The target was the bacterial bleomycin resistance protein.

Target sequence: MTTNPDLVPELAVTDYEASRRFWCDLVGFSLRYERPEEGFGYLVMGRAHLMLDQIDQGRTWATGPLEFPLGRGINFEVQVDNLDGTLQRITEAGWPIFVEPEEKWYRAGDVEIGVRQFLIQDPDGYLVRLQQGIGEKPTSKTHADCTQDVRSSD

Starting minibinder: GERREEIAKQIYSATPRQALALDEVLAAQRKAEEESGGPTPEIEAKYKARRKAIRKRFAAEIDALDAQLQ

Predicted complex (target, then binder):
């Protein structure tokens, strides 16, 4: 028994087959099922679910005229187990990189969480942020700040 | 091998060219709609047919590349 997430994005795309190649062969999704006569596909990678729906076919619920790049104001953060392998596959295919690989550390309470990530666009311009966790480290904290705040009389 | 990887690269290099062509059709449709005072069934049918033709052209290019793997 397969349970879908409570939220599954559906992307309007100009060419279903091109998008399916991008999301499956380059990014690493697997096709769960499709209705090619409707230009529709349901894709899964781990716990990530995504639907593709070709314009001019099936049921396209556009909220206005579509214009490249699609998906303005949205990005899709996609966790991958092997970011370097995904990056190699994408660059060997000659696919442009939107933001080059970077390492970021974000404070989360008493730790910093590290990630590596890079960004690409799919064929219609939907922004994809491919990310892999690289660990945690203790947050830097000076001893003087703690003691001075407690004892301050000013 | 290396040959299959080169064919895959050629297939994926066709995708940006296809996207550009389809984007140009979307832009032309927007312009036609502006000049017409909005979308009409005739404009929609015309530009739907143009996108379909572009998809068929690139599908044929992809099929030809796939045939080189045989």
């Amino acid at each position: 028994m397969t349970t879908n997430p409570d939220l599954v994005p559906e992307l309007a795309v100009t060419d279903y087959e091109a998008s399916r190649r991008f999301w499956c062969d380059l990014v690493g999704f697997s096709l769960r099922y499709e209705r090619p006569e409707e230009g529709f596909g349901y894709l899964v990678m781990g716990r990530a679910h995504l639907m593709l729906d070709q314009i001019d076919q099936g049921r396209t619920w556009a909220t206005g005229p579509l214009e490249f790049p699609l998906g303005r104001g949205i990005n899709f953060e996609v966790q991958v187990d092997n970011l370097d392998g995904t990056l190699q596959r994408i660059t060997e295919a000659g696919w442009p990189i939107f933001v080059e690989p970077e390492e970021k550390w974000y404070r989360a309470g008493d730790v910093e969480i590290g990630v590596r990530q890079f960004l690409i666009q799919d064929p219609d311009g939907y922004l994809v942020r491919l990310q892999q966790g690289i660990g945690e480290k203790p947050t830097s904290k000076t001893h003087a700040d703690c003691t001075q705040d407690v004892r301050s009389s000013d | 091998g290396e040959r299959r990887e080169e064919i895959a690269k050629q297939i994926y290099s066709a995708t940006p060219r296809q996207a550009l062509a389809l984007d140009e059709v979307l832009a032309a449709q927007r312009k036609a709609e502006e000049e017409s005072g909005g979308p009409t069934p005739e404009i929609e049918a015309k530009y739907k047919a143009r996108r379909k033709a572009i998809r068929k052209r690139f599908a044929a290019e992809i099929d030809a590349l796939d045939a080189q793997l045989q």

Nothing here was measured in an experiment; all structures and effects on binding are computational predictions.

## L26P

The first mutant, L26P, was predicted to impair binding severely. In the binder's first helix, L26 had only grazed target T14, I55 and L66, yet with proline there the binder could not be placed reliably. Proline lacks the backbone NH that a helix uses for hydrogen bonding, so the damage probably came from distorting the helix. The starting design remained the parent.

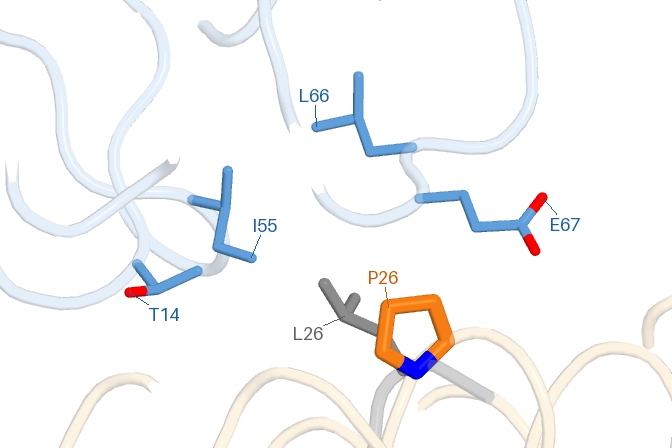
L26P overlaid on the parent's pose near target T14, I55, L66 and E67, with the old side chain gray, the new one orange and target residues blue. Here and below, any dashes link polar atoms that lie close in one sampled model; the text goes by what most predictions agree on, which may be fewer bonds.

## T15W

T15W, in the same helix, was far inferior by the score and was dropped. The threonine had rested against target W95 and P123, whereas the mutant had no convincing binding arrangement. Tryptophan's double ring was probably too bulky for that space.

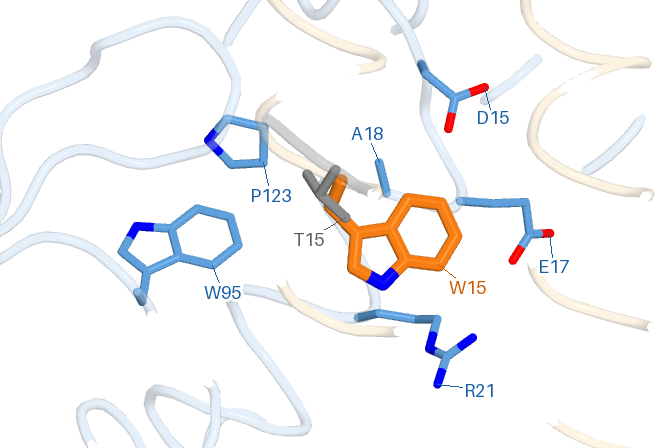
T15W among target D15, E17, A18, R21, W95 and P123.

## T15I

At the same position, T15I was predicted to improve binding. Isoleucine kept the contacts with target W95 and P123 and added A18. Elsewhere, binder F58 also met target A18, and binder D66 formed a salt bridge with target R21. Trading a hydroxyl for a little more hydrocarbon seemed to suit this nonpolar patch, and the mutant became the parent.

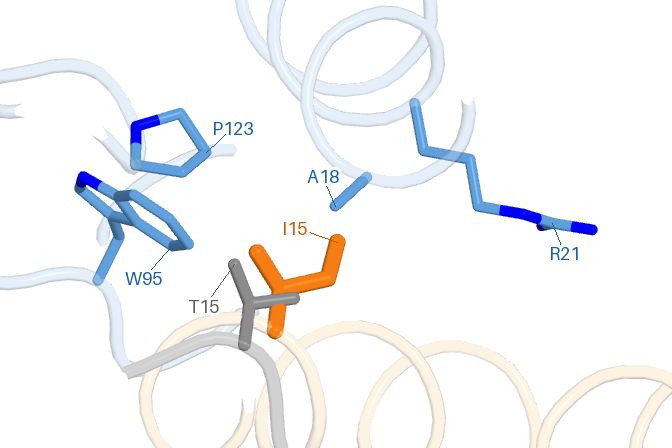
T15I with target A18, R21, W95 and P123.

## I11E

One helical turn away, I11E was expected to give a much weaker binder, and it was not kept. I11 had lain against target R21. Glutamate might seem a natural partner for arginine, but no dependable complex emerged. The likely lesson was that this position needed nonpolar contact with the arginine's hydrocarbon stem.

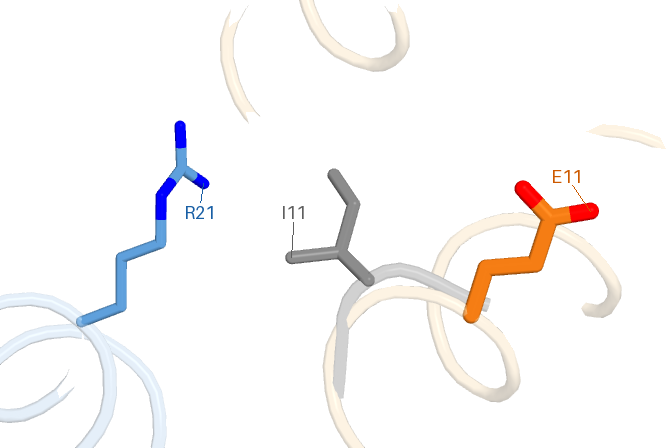
I11E overlaid on the parent's pose beside target R21.

## P16R

P16R, also in the first helix, was far superior by the score. Proline had touched only target W95, while arginine lay along both W95 and P96 and hydrogen-bonded to the backbone of G94. Binder E5, K9 and Y12 gained packing against target E92, A93 and R21, respectively. In exchange, binder Y12 and Q18 lost hydrogen bonds to target D25 and D15, and binder F58 left target A18. Relieving the helix of a proline and widening the packing could both have helped. The new parent carried T15I and P16R.

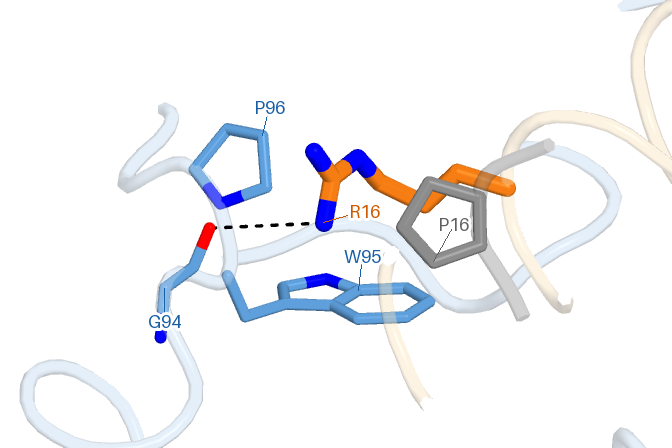
P16R alongside target G94, W95 and P96.

## E5R

Near the start of the first helix, E5R left predicted binding essentially unchanged. E5 had touched target E92, putting like charges close together. Arginine kept the contact and removed the repulsion, which apparently had cost little. The parent retained E5.

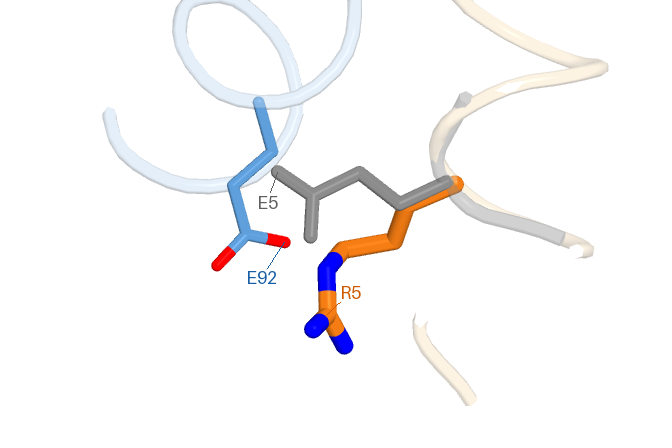
E5R next to target E92.

## E5D

The E5D mutant was level with the parent by the score and was not adopted. The shorter aspartate lost the packing against target E92 while its negative charge stayed nearby, suggesting that the packing mattered little too.

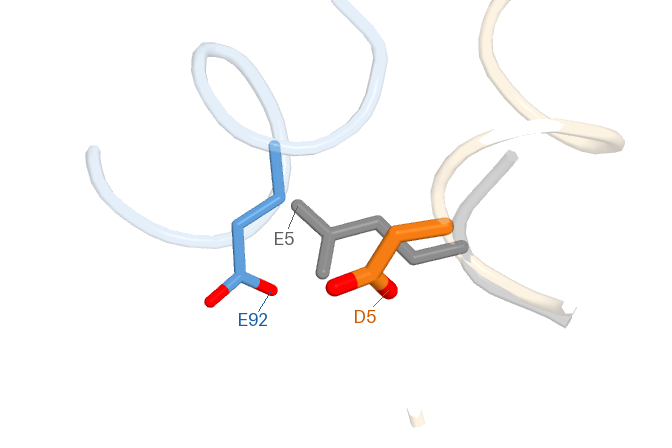
E5D next to target E92.

## R55V

In the second helix, R55V was predicted to impair binding greatly. Binder R55 had hydrogen-bonded to the backbone of target T14 and I55, leaned on D15 and Q54, and formed a salt bridge with D56. Short, nonpolar valine could supply none of those polar bonds. The binder settled into a different pose, with valine against target G94, which suggested that the arginine had been an anchor. R55 stayed.

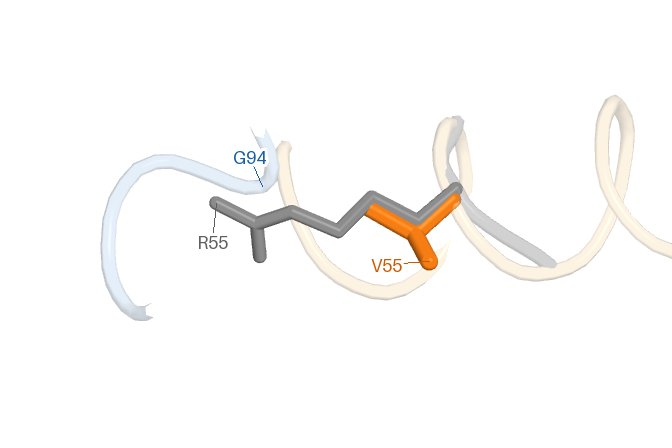
R55V near target G94, with the parent overlaid on the mutant's pose.

## R30E

Reversing a charge late in the first helix, R30E made no appreciable difference to predicted binding. Arginine had contacted target P65 and E67. Glutamate kept the P65 contact but brought a like charge near E67, a repulsion perhaps softened by water. The parent was unchanged.

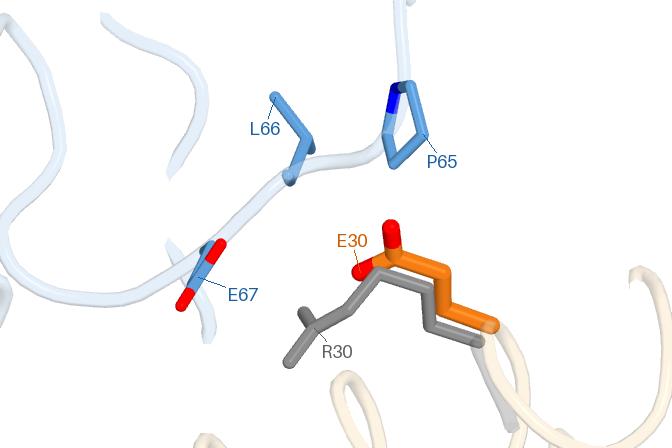
R30E beside target P65, L66 and E67.

## D23H

The D23H mutant was expected to be a stronger binder. From the first helix, aspartate had touched only target F68. Histidine kept that contact, reached target T14 and L70, and hydrogen-bonded to D124. Its ring plausibly filled the space between these loops while offering the acidic D124 a better neighbor than another acid. D23H joined T15I and P16R in the parent.

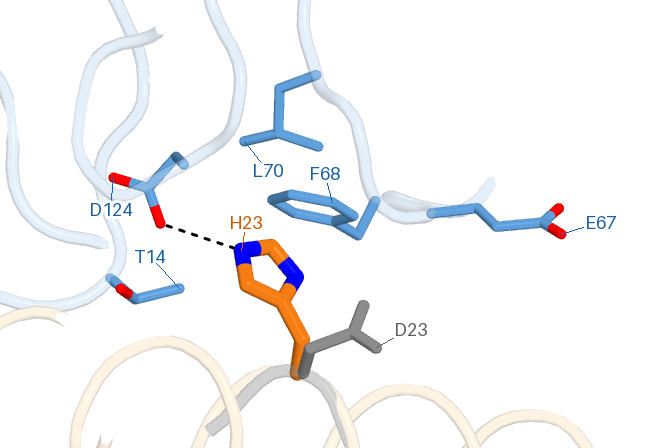
D23H among target T14, E67, F68, L70 and D124.

## R16I

R16I was predicted to bind about as well as the parent. Isoleucine gave up the hydrogen bond to the target G94 backbone but still covered W95 and P96. The earlier gain at this position therefore probably owed more to that packing, or to removing proline, than to arginine's charge or hydrogen bond. R16 was retained.

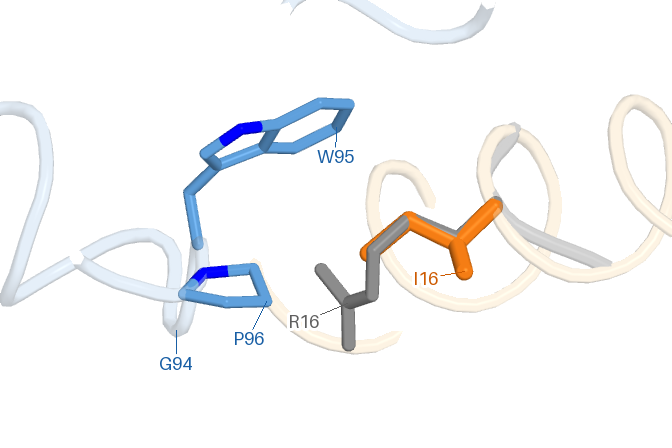
R16I alongside target G94, W95 and P96.

## Y12W

Y12W, in the first helix, was neither superior nor inferior by the score. Tyrosine already sat against target R21, L26, A93 and W95, and tryptophan added F22 and D25. The extra contacts brought no evident benefit, perhaps because tyrosine covered the patch well enough. The parent kept Y12.

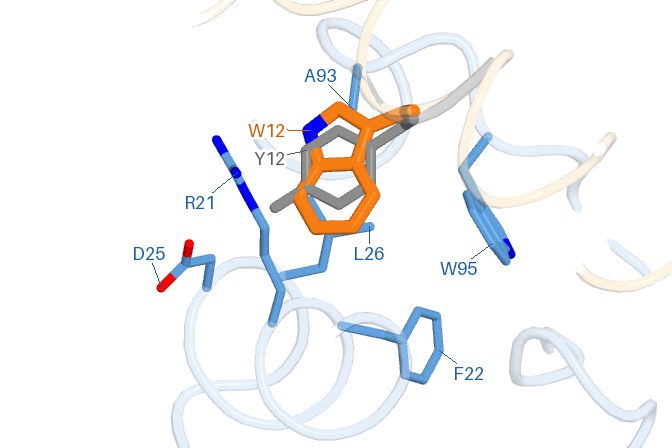
Y12W with target R21, F22, D25, L26, A93 and W95.

## R55Y

Back in the second helix, R55Y was expected to make a far weaker binder. Tyrosine preserved the hydrogen bond to the target T14 backbone and the D15 contact, and it hydrogen-bonded to Q54. However, the bond to the target I55 backbone and the D56 salt bridge disappeared, and binder K48 also lost touch with D56. New interactions of binder Q18, L20 and R30 with target D15, F68 and E67, respectively, evidently did not compensate. The mutation was dropped.

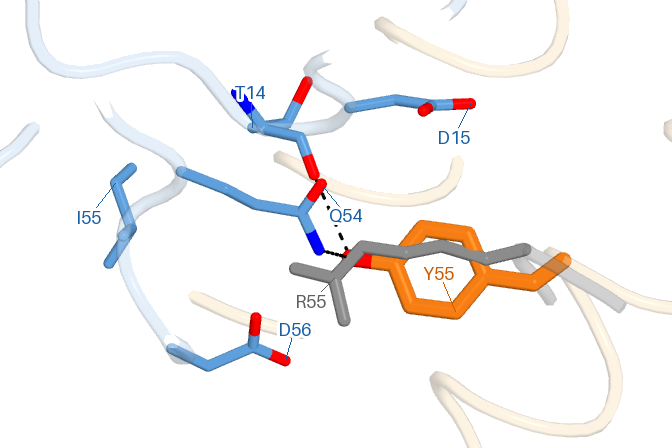
R55Y among target T14, D15, Q54, I55 and D56.

## R55W

R55W was inferior to the parent by the score and was set aside. Like tyrosine, tryptophan held on to target T14 and D15 but lost I55 and D56, and it missed Q54 as well. Binder Q18 and L20 made the same gains, and binder K48 again left target D56. The contacts did not explain why this penalty was milder, but all three replacements pointed to a need for arginine's charge and multiple hydrogen-bond donors.

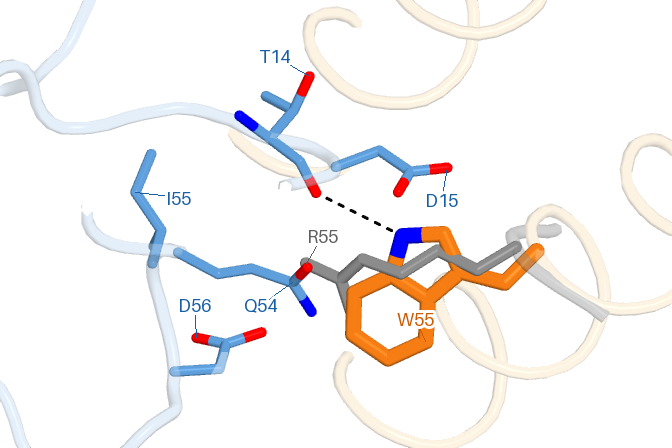
R55W among target T14, D15, Q54, I55 and D56.

## E5R with H23 present

Repeated on the parent that now carried D23H, E5R again had a neutral effect on predicted binding. Arginine touched target E92 as glutamate had, and relieving the like-charge pairing still seemed unimportant. E5 remained.

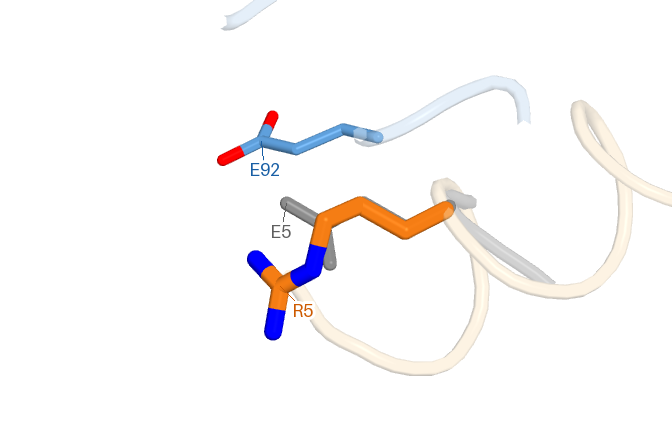
E5R beside target E92.

## R30F

By the score, R30F was on a par with the parent, which stayed in place. Phenylalanine retained the contact with target P65 but lost arginine's contact with E67 and its hydrogen bond to the L66 backbone. Together with R30E, this suggested that the target loop asked little of this side chain.

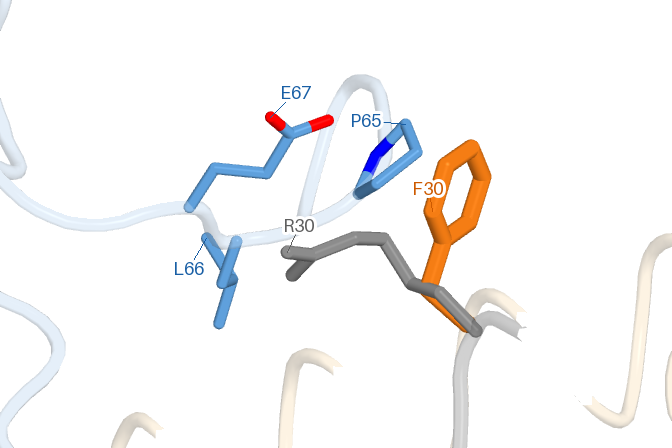
R30F beside target P65, L66 and E67.

## I15F

I15F was predicted neither to improve nor to impair binding, and it was not carried forward. Isoleucine had contacted target A18, R21, W95 and P123, whereas phenylalanine met only A18 and R21. Binder I11 and Y12 also lost contact with target R21, and binder R55 with target D15. The contacts alone did not explain why those losses were tolerated.

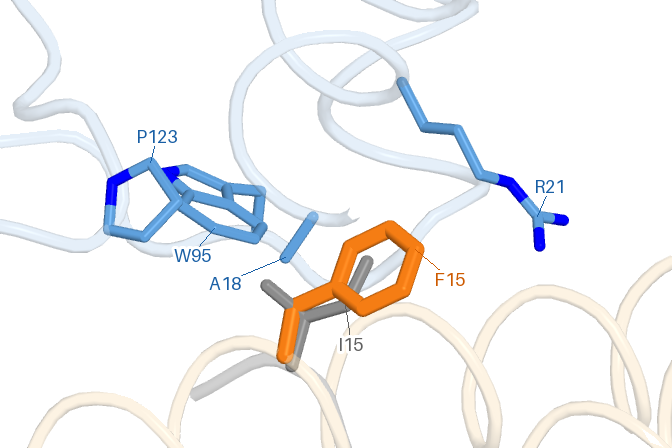
I15F with target A18, R21, W95 and P123.

## The best design and what the target favored

The best design combined T15I, P16R and D23H, and it was far superior to the start by the score, with a confidently predicted interface.

Final sequence: GERREEIAKQIYSAIRRQALALHEVLAAQRKAEEESGGPTPEIEAKYKARRKAIRKRFAAEIDALDAQLQ

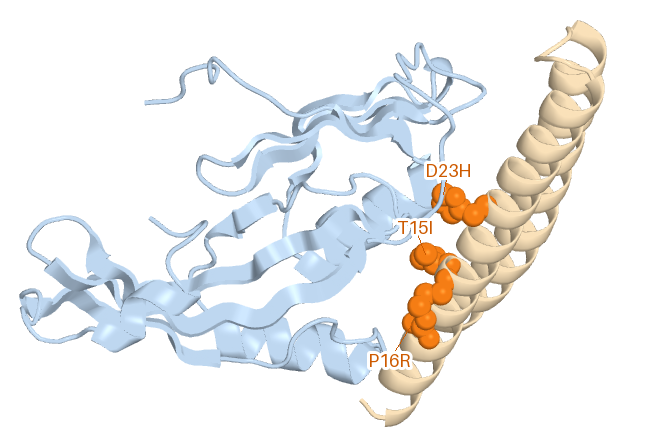
The whole final complex, with the target pale blue, the binder pale orange and side chains that differ from the start shown as orange spheres.

The predictions favored a polar anchor on the binder's second helix and close packing along its first. The anchor was R55, which engaged the backbone of target T14 and I55 and the charge of D56. On the first helix, they favored isoleucine at position 11 against target R21, an aromatic ring at 12 against target L26, A93 and W95, and isoleucine or phenylalanine at 15 near target A18. Position 16 did well with either arginine or isoleucine across target W95 and P96, and position 23 with histidine, which packed against target T14, F68 and L70 while bonding to D124.

The predictions disfavored proline at binder positions 16 and 26, glutamate at 11, tryptophan at 15 and every tested replacement of R55. Binder positions 5 and 30 accepted either charge, so a tidier charge pairing or an extra contact was not in itself a sign of stronger predicted binding.